# Tuning a nanobody against a Rho-binding antiterminator

The target is a Rho-binding antiterminator from Paraglaciecola, and the sequence used here may be just one domain of it.

Target sequence: MEVNKGIACDLYDYLEIACMYRYQIRLILKSGEVLLGVPKTTVIEDKKELLLLECGSNQRQKIATLNLKTMEVLTANAKFTRIEF

The binder is a 118-residue nanobody, which starts as: QVQLQESGGGLVQAGGSLRLSCAASGTTFSIDWGGWYRQAPGKERELVAGIFQGGSTNYADSVKSRFTISRDNAKNTVYLQMNSLKPEDTAVYYCAAYLDDTSTIKYWGQGTQVTVSS

Structure prediction before any mutation:
């Protein structure tokens, strides 16, 4: 595990790819909340790994990566389409 | 019951144009994301264009600059304008959508055939 207080390494790599290519994604959180947007980067704050998601007009949300359940990629020609965390 | 109703497919000569429509009915919720997929015989279904509720779009490289996805929020409808059609565009085109409801269901239309003859 290379990430502190985060998800498994191979799953983290998918998040990095989505950020790098600025995929349009749909996230389902373990709470059941659904978010659509473009992932920007991951950061560590207060010992937690967070995904920064841009949800339209420069609005950003910080989502703990441990709360992720499903990521679906909604960008054509993406390297992957669906990740279960 | 939520239904996605596709229309606008058919037979067209290469270089021609078609406009596909996908209307969501049976719901009061808006389309949160709408997309068009296509599947040619023996091929995997592929996303060709998608649009977020806010209007942000993306396109497959094979259709970029020739296809335009758009939406009419008042009609809860997503469109695919297909210009400069090529025989390689021949496929069944499927509309898909997520609604801004509480469900996690991805809804699919029945498919509409597009055939481009040379």
């Amino acid at each position: 595990m290379e990430v502190n207080k985060g998800i498994a390494c191979d799953l983290y790599d998918y998040l990095e790819i989505a950020c790098m290519y600025r995929y349009q994604i749909r996230l389902i959180l373990k709470s059941g909340e659904v978010l659509l947007g473009v992932p920007k980067t991951t950061v560590i704050e207060d010992k937690k790994e967070l995904l920064l998601l841009e949800c339209g007009s420069n609005q950003r949300q910080k989502i703990a990566t441990l709360n992720l359940k499903t990521m679906e990629v909604l960008t054509a020609n993406a390297k992957f389409t669906r990740i279960e965390f | 019951q939520v239904q996605l109703q596709e229309s606008g497919g058919g037979l067209v000569q290469a270089g021609g144009s078609l406009r596909l429509s996908c209307a969501a009915s049976g719901t009061t919720f808006s389309i949160d994301w709408g997309g068009w997929y296509r599947q040619a015989p023996g091929k995997e279904r592929e996303l060709v264009a998608g649009i977020f509720q806010g209007g942000s779009t993306n396109y497959a490289d094979s259709v970029k600059s020739r296809f335009t996805i758009s939406r009419d929020n008042a009609k809860n409808t997503v469109y695919l304008q297909m210009n400069s059609l090529k025989p390689e565009d021949t496929a069944v085109y499927y509309c898909a959508a997520y609604l801004d409801d509480t469900s996690t269901i991805k809804y699919w239309g029945q498919g509409t055939q597009v055939t481009v003859s040379s």

The site on the target combines strand residues (Arg26, Val34, Leu36, Gly37, Val38 and Glu72) with loop residues (Gln24, Leu74, Thr75, Ala76 and Asn77). Numbering runs sequentially along each chain and follows no antibody scheme.

All structures and binding effects here are computed, and only experiments could confirm them. Each variant carries one mutation in the binder and is compared with the parent, meaning the best design so far.

## CDR2 beside the target's Gln24

Q: The binder's Thr57, in CDR2, only grazes the target's Gln24. Does T57H leave the predicted affinity intact?

A: No, predicted affinity drops. His57 makes no lasting contact with the target, and the nanobody settles into a different pose. Losing such a faint contact hardly explains this. Threonine's branched side chain suits extended backbone, so it may help position its neighbours Ser56 and Asn58, which both hydrogen-bond to Gln24.

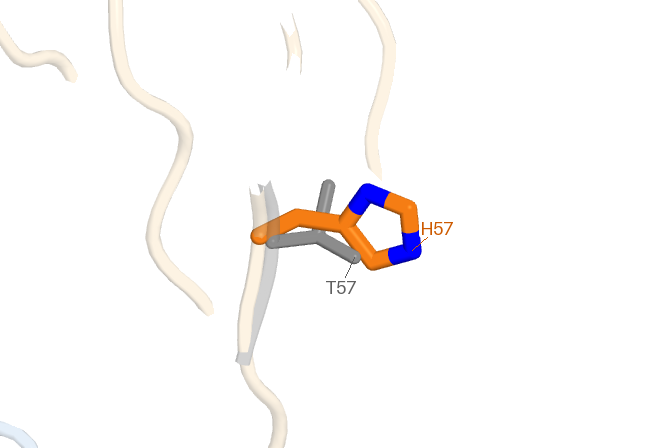
T57H in close-up, with the old side chain gray and the new one orange; target residues are blue in these views, though none is near enough to appear here. Only one of the repeated predictions is pictured each time, with dashes for its possible hydrogen bonds; the discussion ignores those that don't recur across predictions.

Q: True or false: T57Y, which replaces the same lightly touching threonine with tyrosine, weakens predicted binding.

A: True, the modelled binding is weaker. Tyr57 also finds no steady partner, and the pose changes again. A larger aromatic ring appears to offer nothing in exchange for the threonine, so the starting design remains the parent.

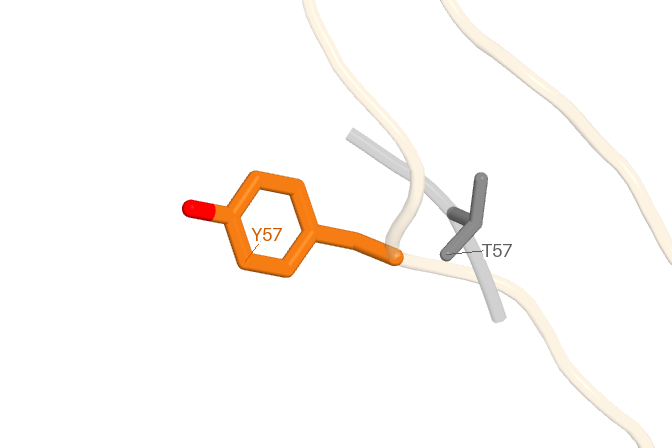
T57Y in close-up, with no target residue near enough to draw.

## CDR3 and the target's Glu72

Q: The binder's Tyr98, in CDR3, rests against the target's Arg26 and Glu72 and hydrogen-bonds to the latter. Before I put Y98R on the order sheet, is it expected to hurt binding?

A: Yes, predicted binding suffers badly. The variant has no reliable placement on the target, so there are no new contacts to read. Arginine could in principle pair with Glu72, but it would also bring a positive charge next to Arg26. A neutral ring with a hydroxyl probably suits this mixed-charge patch better.

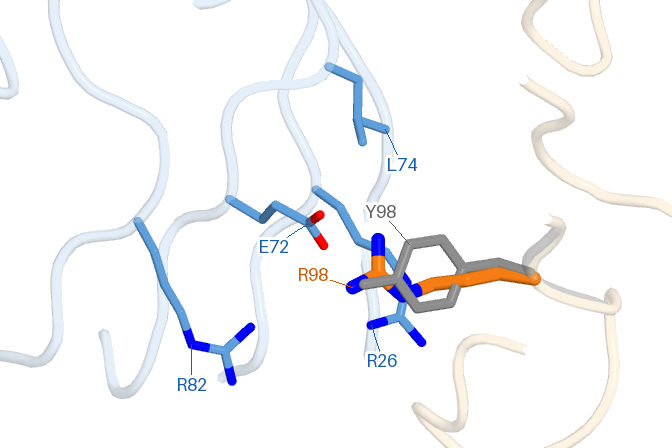
Y98R overlaid on the parent's pose, with the target's Arg26, Glu72, Leu74 and Arg82.

Q: The binder's Lys106, also in CDR3, forms a salt bridge with the target's Glu72. Is the nanobody predicted to bind worse than the parent after K106Y?

A: Yes, it is predicted to bind far worse. Here too, no trustworthy pose emerges. Tyrosine can donate a hydrogen bond but cannot replace lysine's charge, which suggests that the salt bridge is an important anchor. The parent keeps both Tyr98 and Lys106.

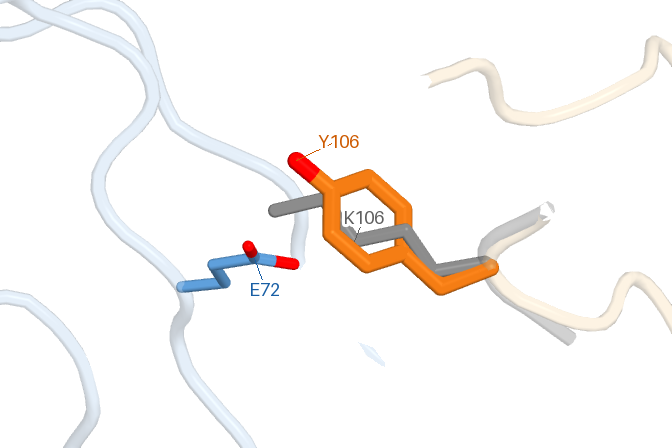
K106Y overlaid on the parent's pose, with the target's Glu72.

## CDR2 along the target's Leu74 to Ala76 loop

Q: The binder's Asn58 hydrogen-bonds to the target's Gln24 and to the backbone of Leu74 and Ala76, while nestling against Gln24 and Thr75. Does predicted affinity survive N58D intact?

A: No, computed affinity falls. Asp58 keeps the Thr75 contact and the bond to Ala76 but loses Gln24 and Leu74. Asparagine's amide both donates and accepts hydrogen bonds, whereas charged aspartate only accepts them. The missing donor is a likely cause, since the shape is almost unchanged.

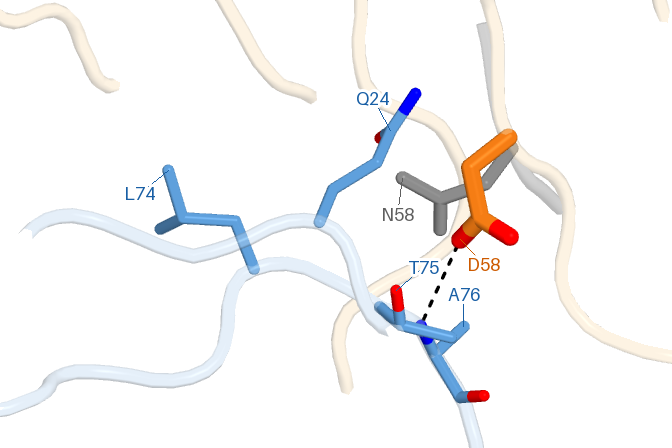
N58D with the target's Gln24, Leu74, Thr75 and Ala76.

Q: Next door, the binder's Tyr59 just brushes the target's Ala76. True or false: Y59S makes the nanobody a weaker binder in the model.

A: True, and the predicted loss is large. Ser59 has no persistent target contact, and the pose shifts. The contacts alone do not account for so big an effect. The ring may brace the nanobody's own structure around Asn58, so a small part at the interface need not make a residue dispensable.

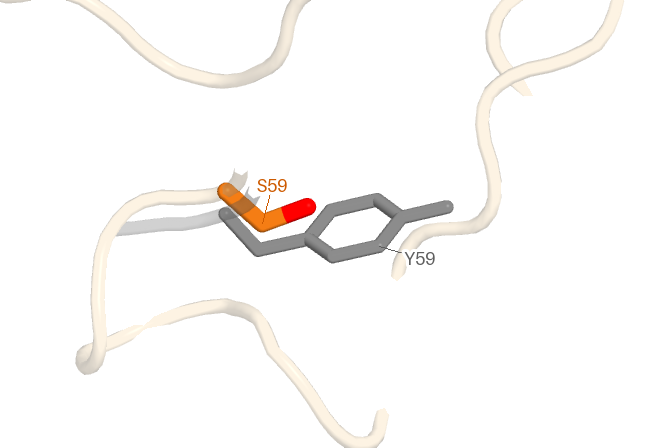
Y59S in close-up, with no target residue near enough to draw.

## CDR3 and CDR1 over the target's strands

Q: The binder's Thr102, in CDR3, has no steady contact with the target. If I order T102G, should I expect binding to suffer?

A: No, it is actually predicted to help. Gly102 only skims the target's Val34, but the binder's neighbouring Ser103 gains a hydrogen bond from its backbone to the target's Arg26. Glycine allows backbone angles that threonine disfavors, which may let the loop turn toward the arginine. T102G is carried forward as the new parent.

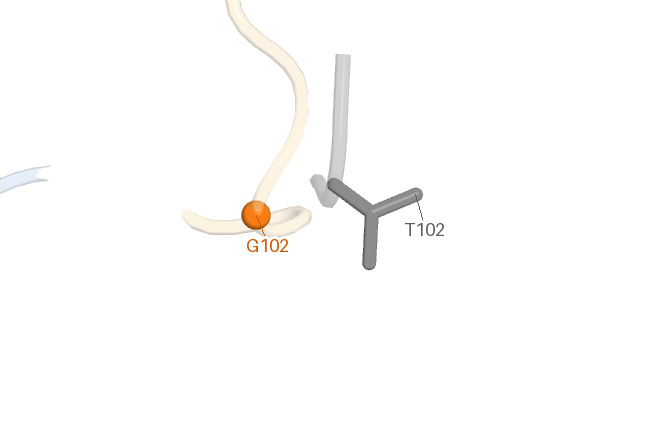
T102G in close-up, with no target residue near enough to draw.

Q: In this parent, the binder's Trp33 in CDR1 lies against the target's Leu36 and Leu74. Does W33Y give a worse binder than the parent in the model?

A: Yes, predicted binding is much worse. The pose changes, and Tyr33 sits against Val34 instead of either leucine. Tryptophan's broad double ring probably spans the two hydrophobic side chains in a way that a single ring cannot. Trp33 stays.

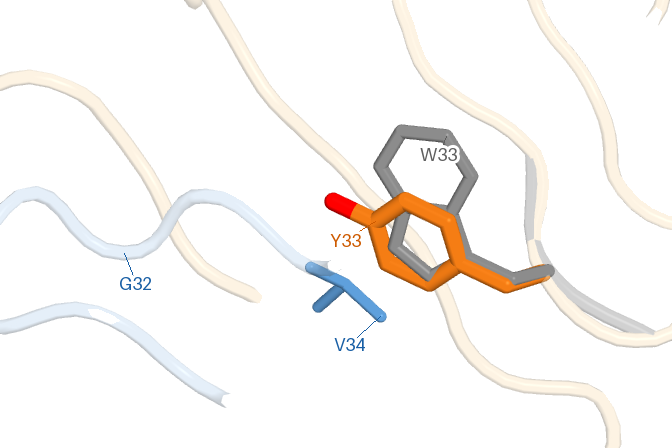
W33Y with the target's Gly32 and Val34.

Q: The binder's Ser103 reaches the target's Arg26 through a backbone hydrogen bond. Is computed affinity left intact by S103G?

A: No, predicted affinity actually increases. Gly103 keeps that bond, which needs no side chain. Elsewhere, the binder's Trp33 and the backbone of Ser56 gain hydrogen bonds to the target's Gln24, and the binder's Phe52 picks up the target's Val38. In exchange, the binder's Asp32 leaves the target's Leu36, and its Thr104 leaves Ile28.

A second glycine plausibly lets the loop relax so that the whole interface seats a little differently. The parent now carries T102G+S103G.

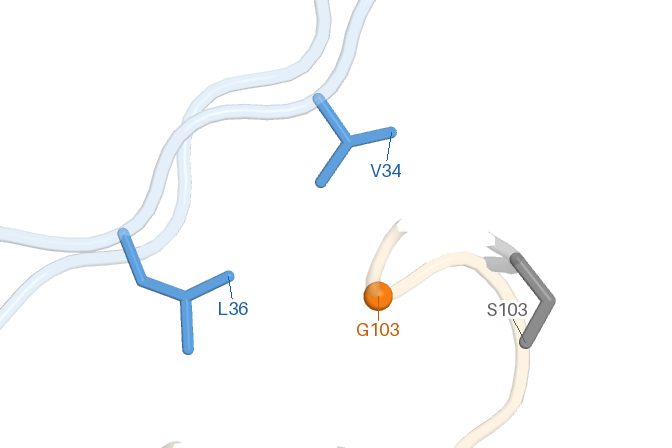
S103G with the target's Val34 and Leu36.

## Around the target's Gln24 and Arg26

Q: The binder's Asn58 still bonds to the target's Gln24 and the backbone of Leu74 and Ala76, and it touches Thr75. True or false: N58T weakens the modelled binding.

A: True, it is predicted to be far weaker. Thr58 leans on Gln24 and Thr75 and holds the bond to Ala76, but the hydrogen bonds to Gln24 and Leu74 disappear. Aspartate lost the same two. Threonine's hydroxyl can donate, so the requirement is probably more exact than having a donor: it takes the reach and geometry of asparagine's amide.

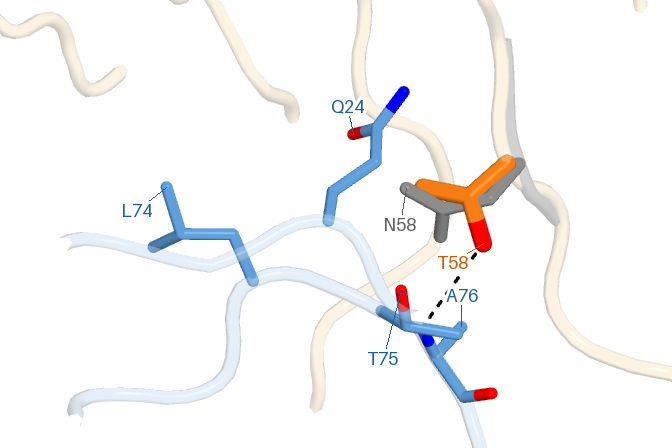
N58T with the target's Gln24, Leu74, Thr75 and Ala76.

Q: The binder's Gly103 bonds to the target's Arg26 through its backbone. Before G103D goes on the order sheet, does the model say it hurts binding?

A: Yes, predicted binding suffers greatly. The nanobody adopts another pose, in which Asp103 makes only glancing contact with the target's Leu36 and the Arg26 bond is gone. An acid near an arginine looks attractive, but no salt bridge forms. The loop's shape seems to matter more here than complementary charge.

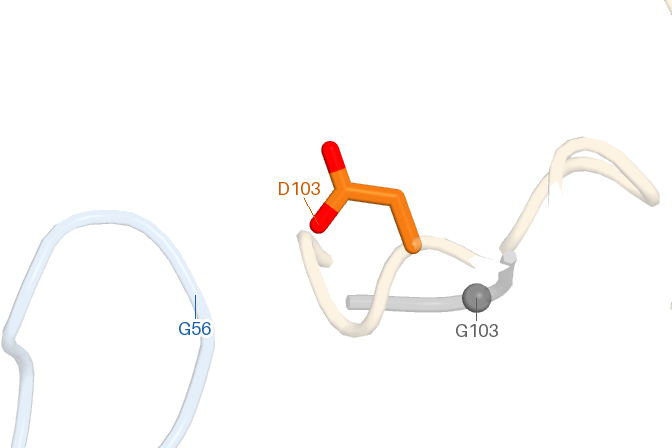
G103D with the target's Gly56.

Q: The binder's Gly50, in CDR2, makes only faint contact with the target's Gln24. Is the design expected to bind worse than the parent after G50N?

A: Yes, it is expected to bind far worse. The variant cannot be placed on the target with any confidence. Gly50 lies beneath the region where Trp33 and Asn58 meet the target, so an added side chain may crowd them, whatever hydrogen bonds it could offer.

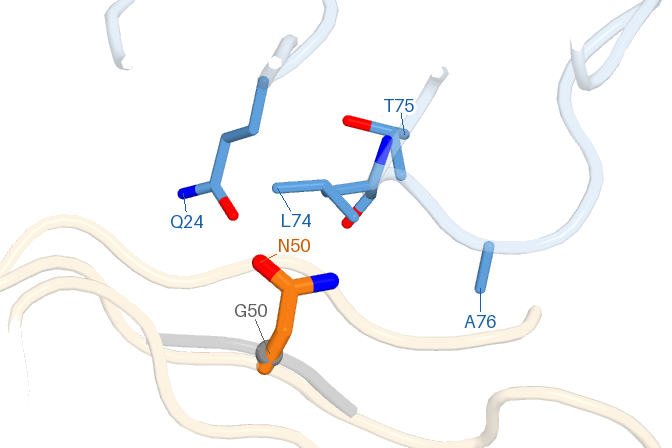
G50N overlaid on the parent's pose, with the target's Gln24, Leu74, Thr75 and Ala76.

Q: G50L puts a hydrophobic side chain on that same glycine at the edge of the target's Gln24. Does it preserve the predicted affinity?

A: No, predicted affinity drops steeply, again without a dependable pose. When a polar and a nonpolar residue of similar size fare alike, lack of room is the simplest inference. The parent keeps Gly50.

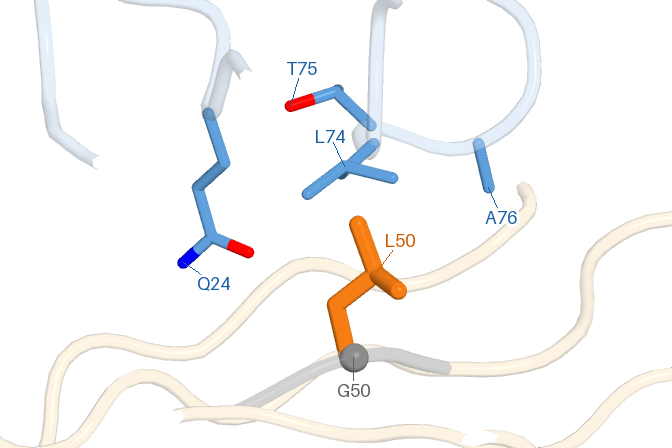
G50L overlaid on the parent's pose, with the target's Gln24, Leu74, Thr75 and Ala76.

Q: The binder's Phe52, in CDR2, covers the target's Gln24, Leu36, Gly37 and Val38. True or false: F52L is predicted to weaken binding.

A: False, the modelled binding gets stronger. Leu52 touches only Gln24 and Gly37, but the binder's Asp32 and Trp33 both regain contact with the target's Leu36. The binder's Thr104 gives up a backbone hydrogen bond to Arg26.

The smaller side chain may let CDR1 close in on Leu36 while still covering the flat spot at Gly37. A residue that touches less can evidently serve its neighbours better. F52L joins the two glycine mutations in the parent.

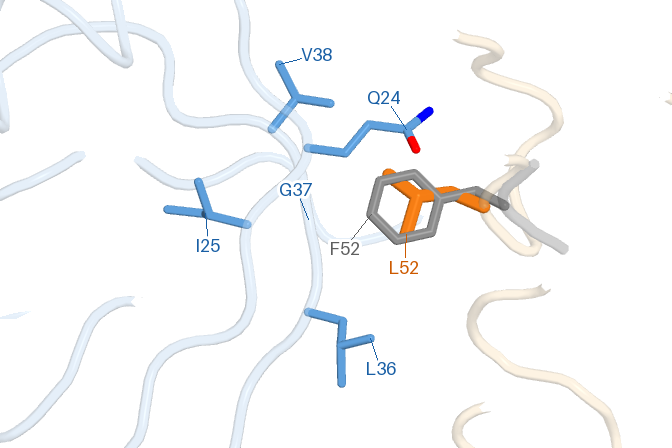
F52L with the target's Gln24, Ile25, Leu36, Gly37 and Val38.

Q: In the new parent, the binder's Gly103 retains its backbone bond to the target's Arg26. Would ordering G103Q cost me binding, going by the prediction?

A: Yes, the predicted cost is large. Gln103 stays only marginally in touch with Arg26, and the hydrogen bond is lost. Glutamine is neutral, so charge alone is unlikely to explain the aspartate result. Serine could hold the bond and glycine did better, which suggests this turn favors the smallest, most flexible residue.

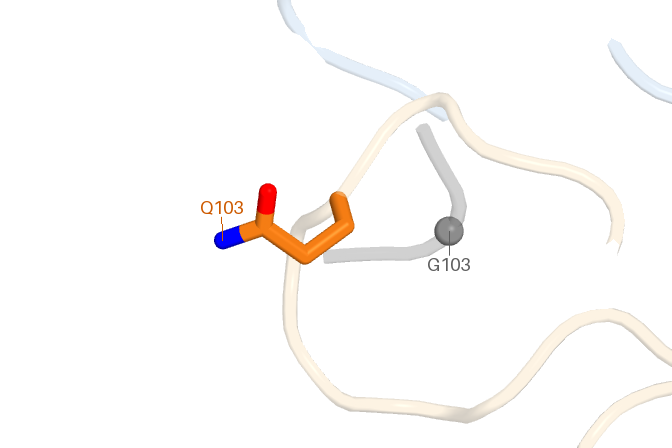
G103Q in close-up, with no target residue near enough to draw.

Q: The binder's Thr57 still has only a passing contact with the target's Gln24. Is the nanobody a worse predicted binder than the parent after T57G?

A: Yes, far worse, and the model finds no convincing pose. Histidine and tyrosine also lost ground here, so bulk alone is not the problem. All three lack threonine's branching next to the backbone, which fits a role in steadying CDR2, although the contacts cannot establish that. The mutation is not kept.

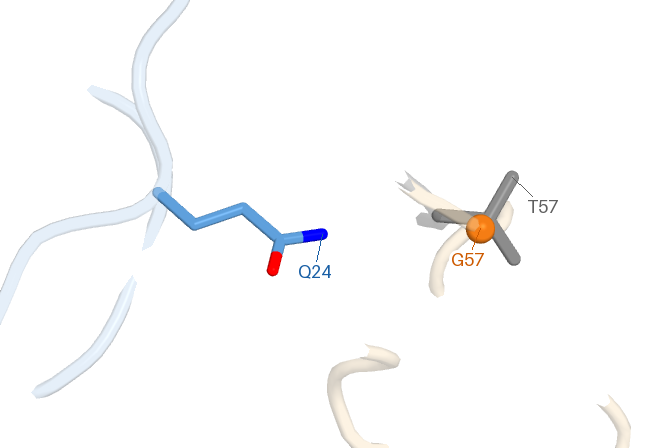
T57G overlaid on the parent's pose, with the target's Gln24.

## The whole interface

The best design is F52L+T102G+S103G. It is predicted to bind far better than the starting nanobody, and its interface is modelled with confidence.

Final sequence: QVQLQESGGGLVQAGGSLRLSCAASGTTFSIDWGGWYRQAPGKERELVAGILQGGSTNYADSVKSRFTISRDNAKNTVYLQMNSLKPEDTAVYYCAAYLDDGGTIKYWGQGTQVTVSS

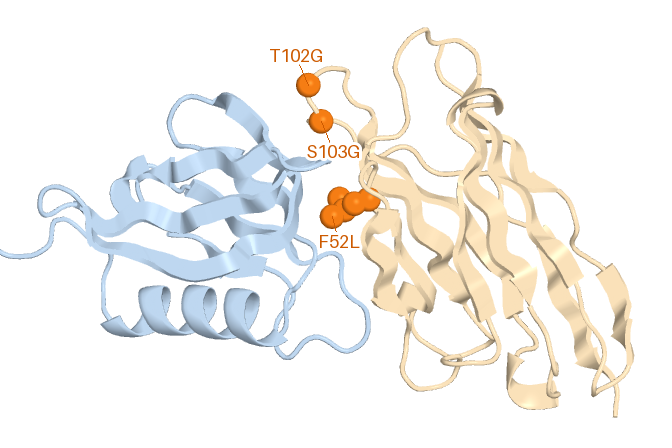
The whole final complex, with the target pale blue, the binder pale orange and the side chains that differ from the start shown as orange spheres.

Around the target's Gln24, the predictions favor a network of neutral hydrogen bonds from the binder's Trp33, Ser56 and Asn58. Position 58 needs asparagine's amide, which also ties down the backbone of the target's Leu74 and Ala76. The binder's framework residues Leu47 and Asp61 contact the same target loop, Asp61 at Asn77, though neither was varied.

The target's Leu36 and Leu74 favor broad aromatic cover from the binder's Trp33 and Tyr98, while leucine suits binder position 52 better than phenylalanine over the target's Gly37. The target's Glu72 calls for a tyrosine hydroxyl at binder position 98 and a positive charge at 106. Its Arg26 is best met by CDR3 backbone, with glycines at 102 and 103.

The predictions argue against adding bulk at binder positions 50 and 103, shrinking Trp33, putting arginine at 98 or removing the charge at 106. They also favor leaving the binder's Thr57 and Tyr59 in place, however little those residues touch the target.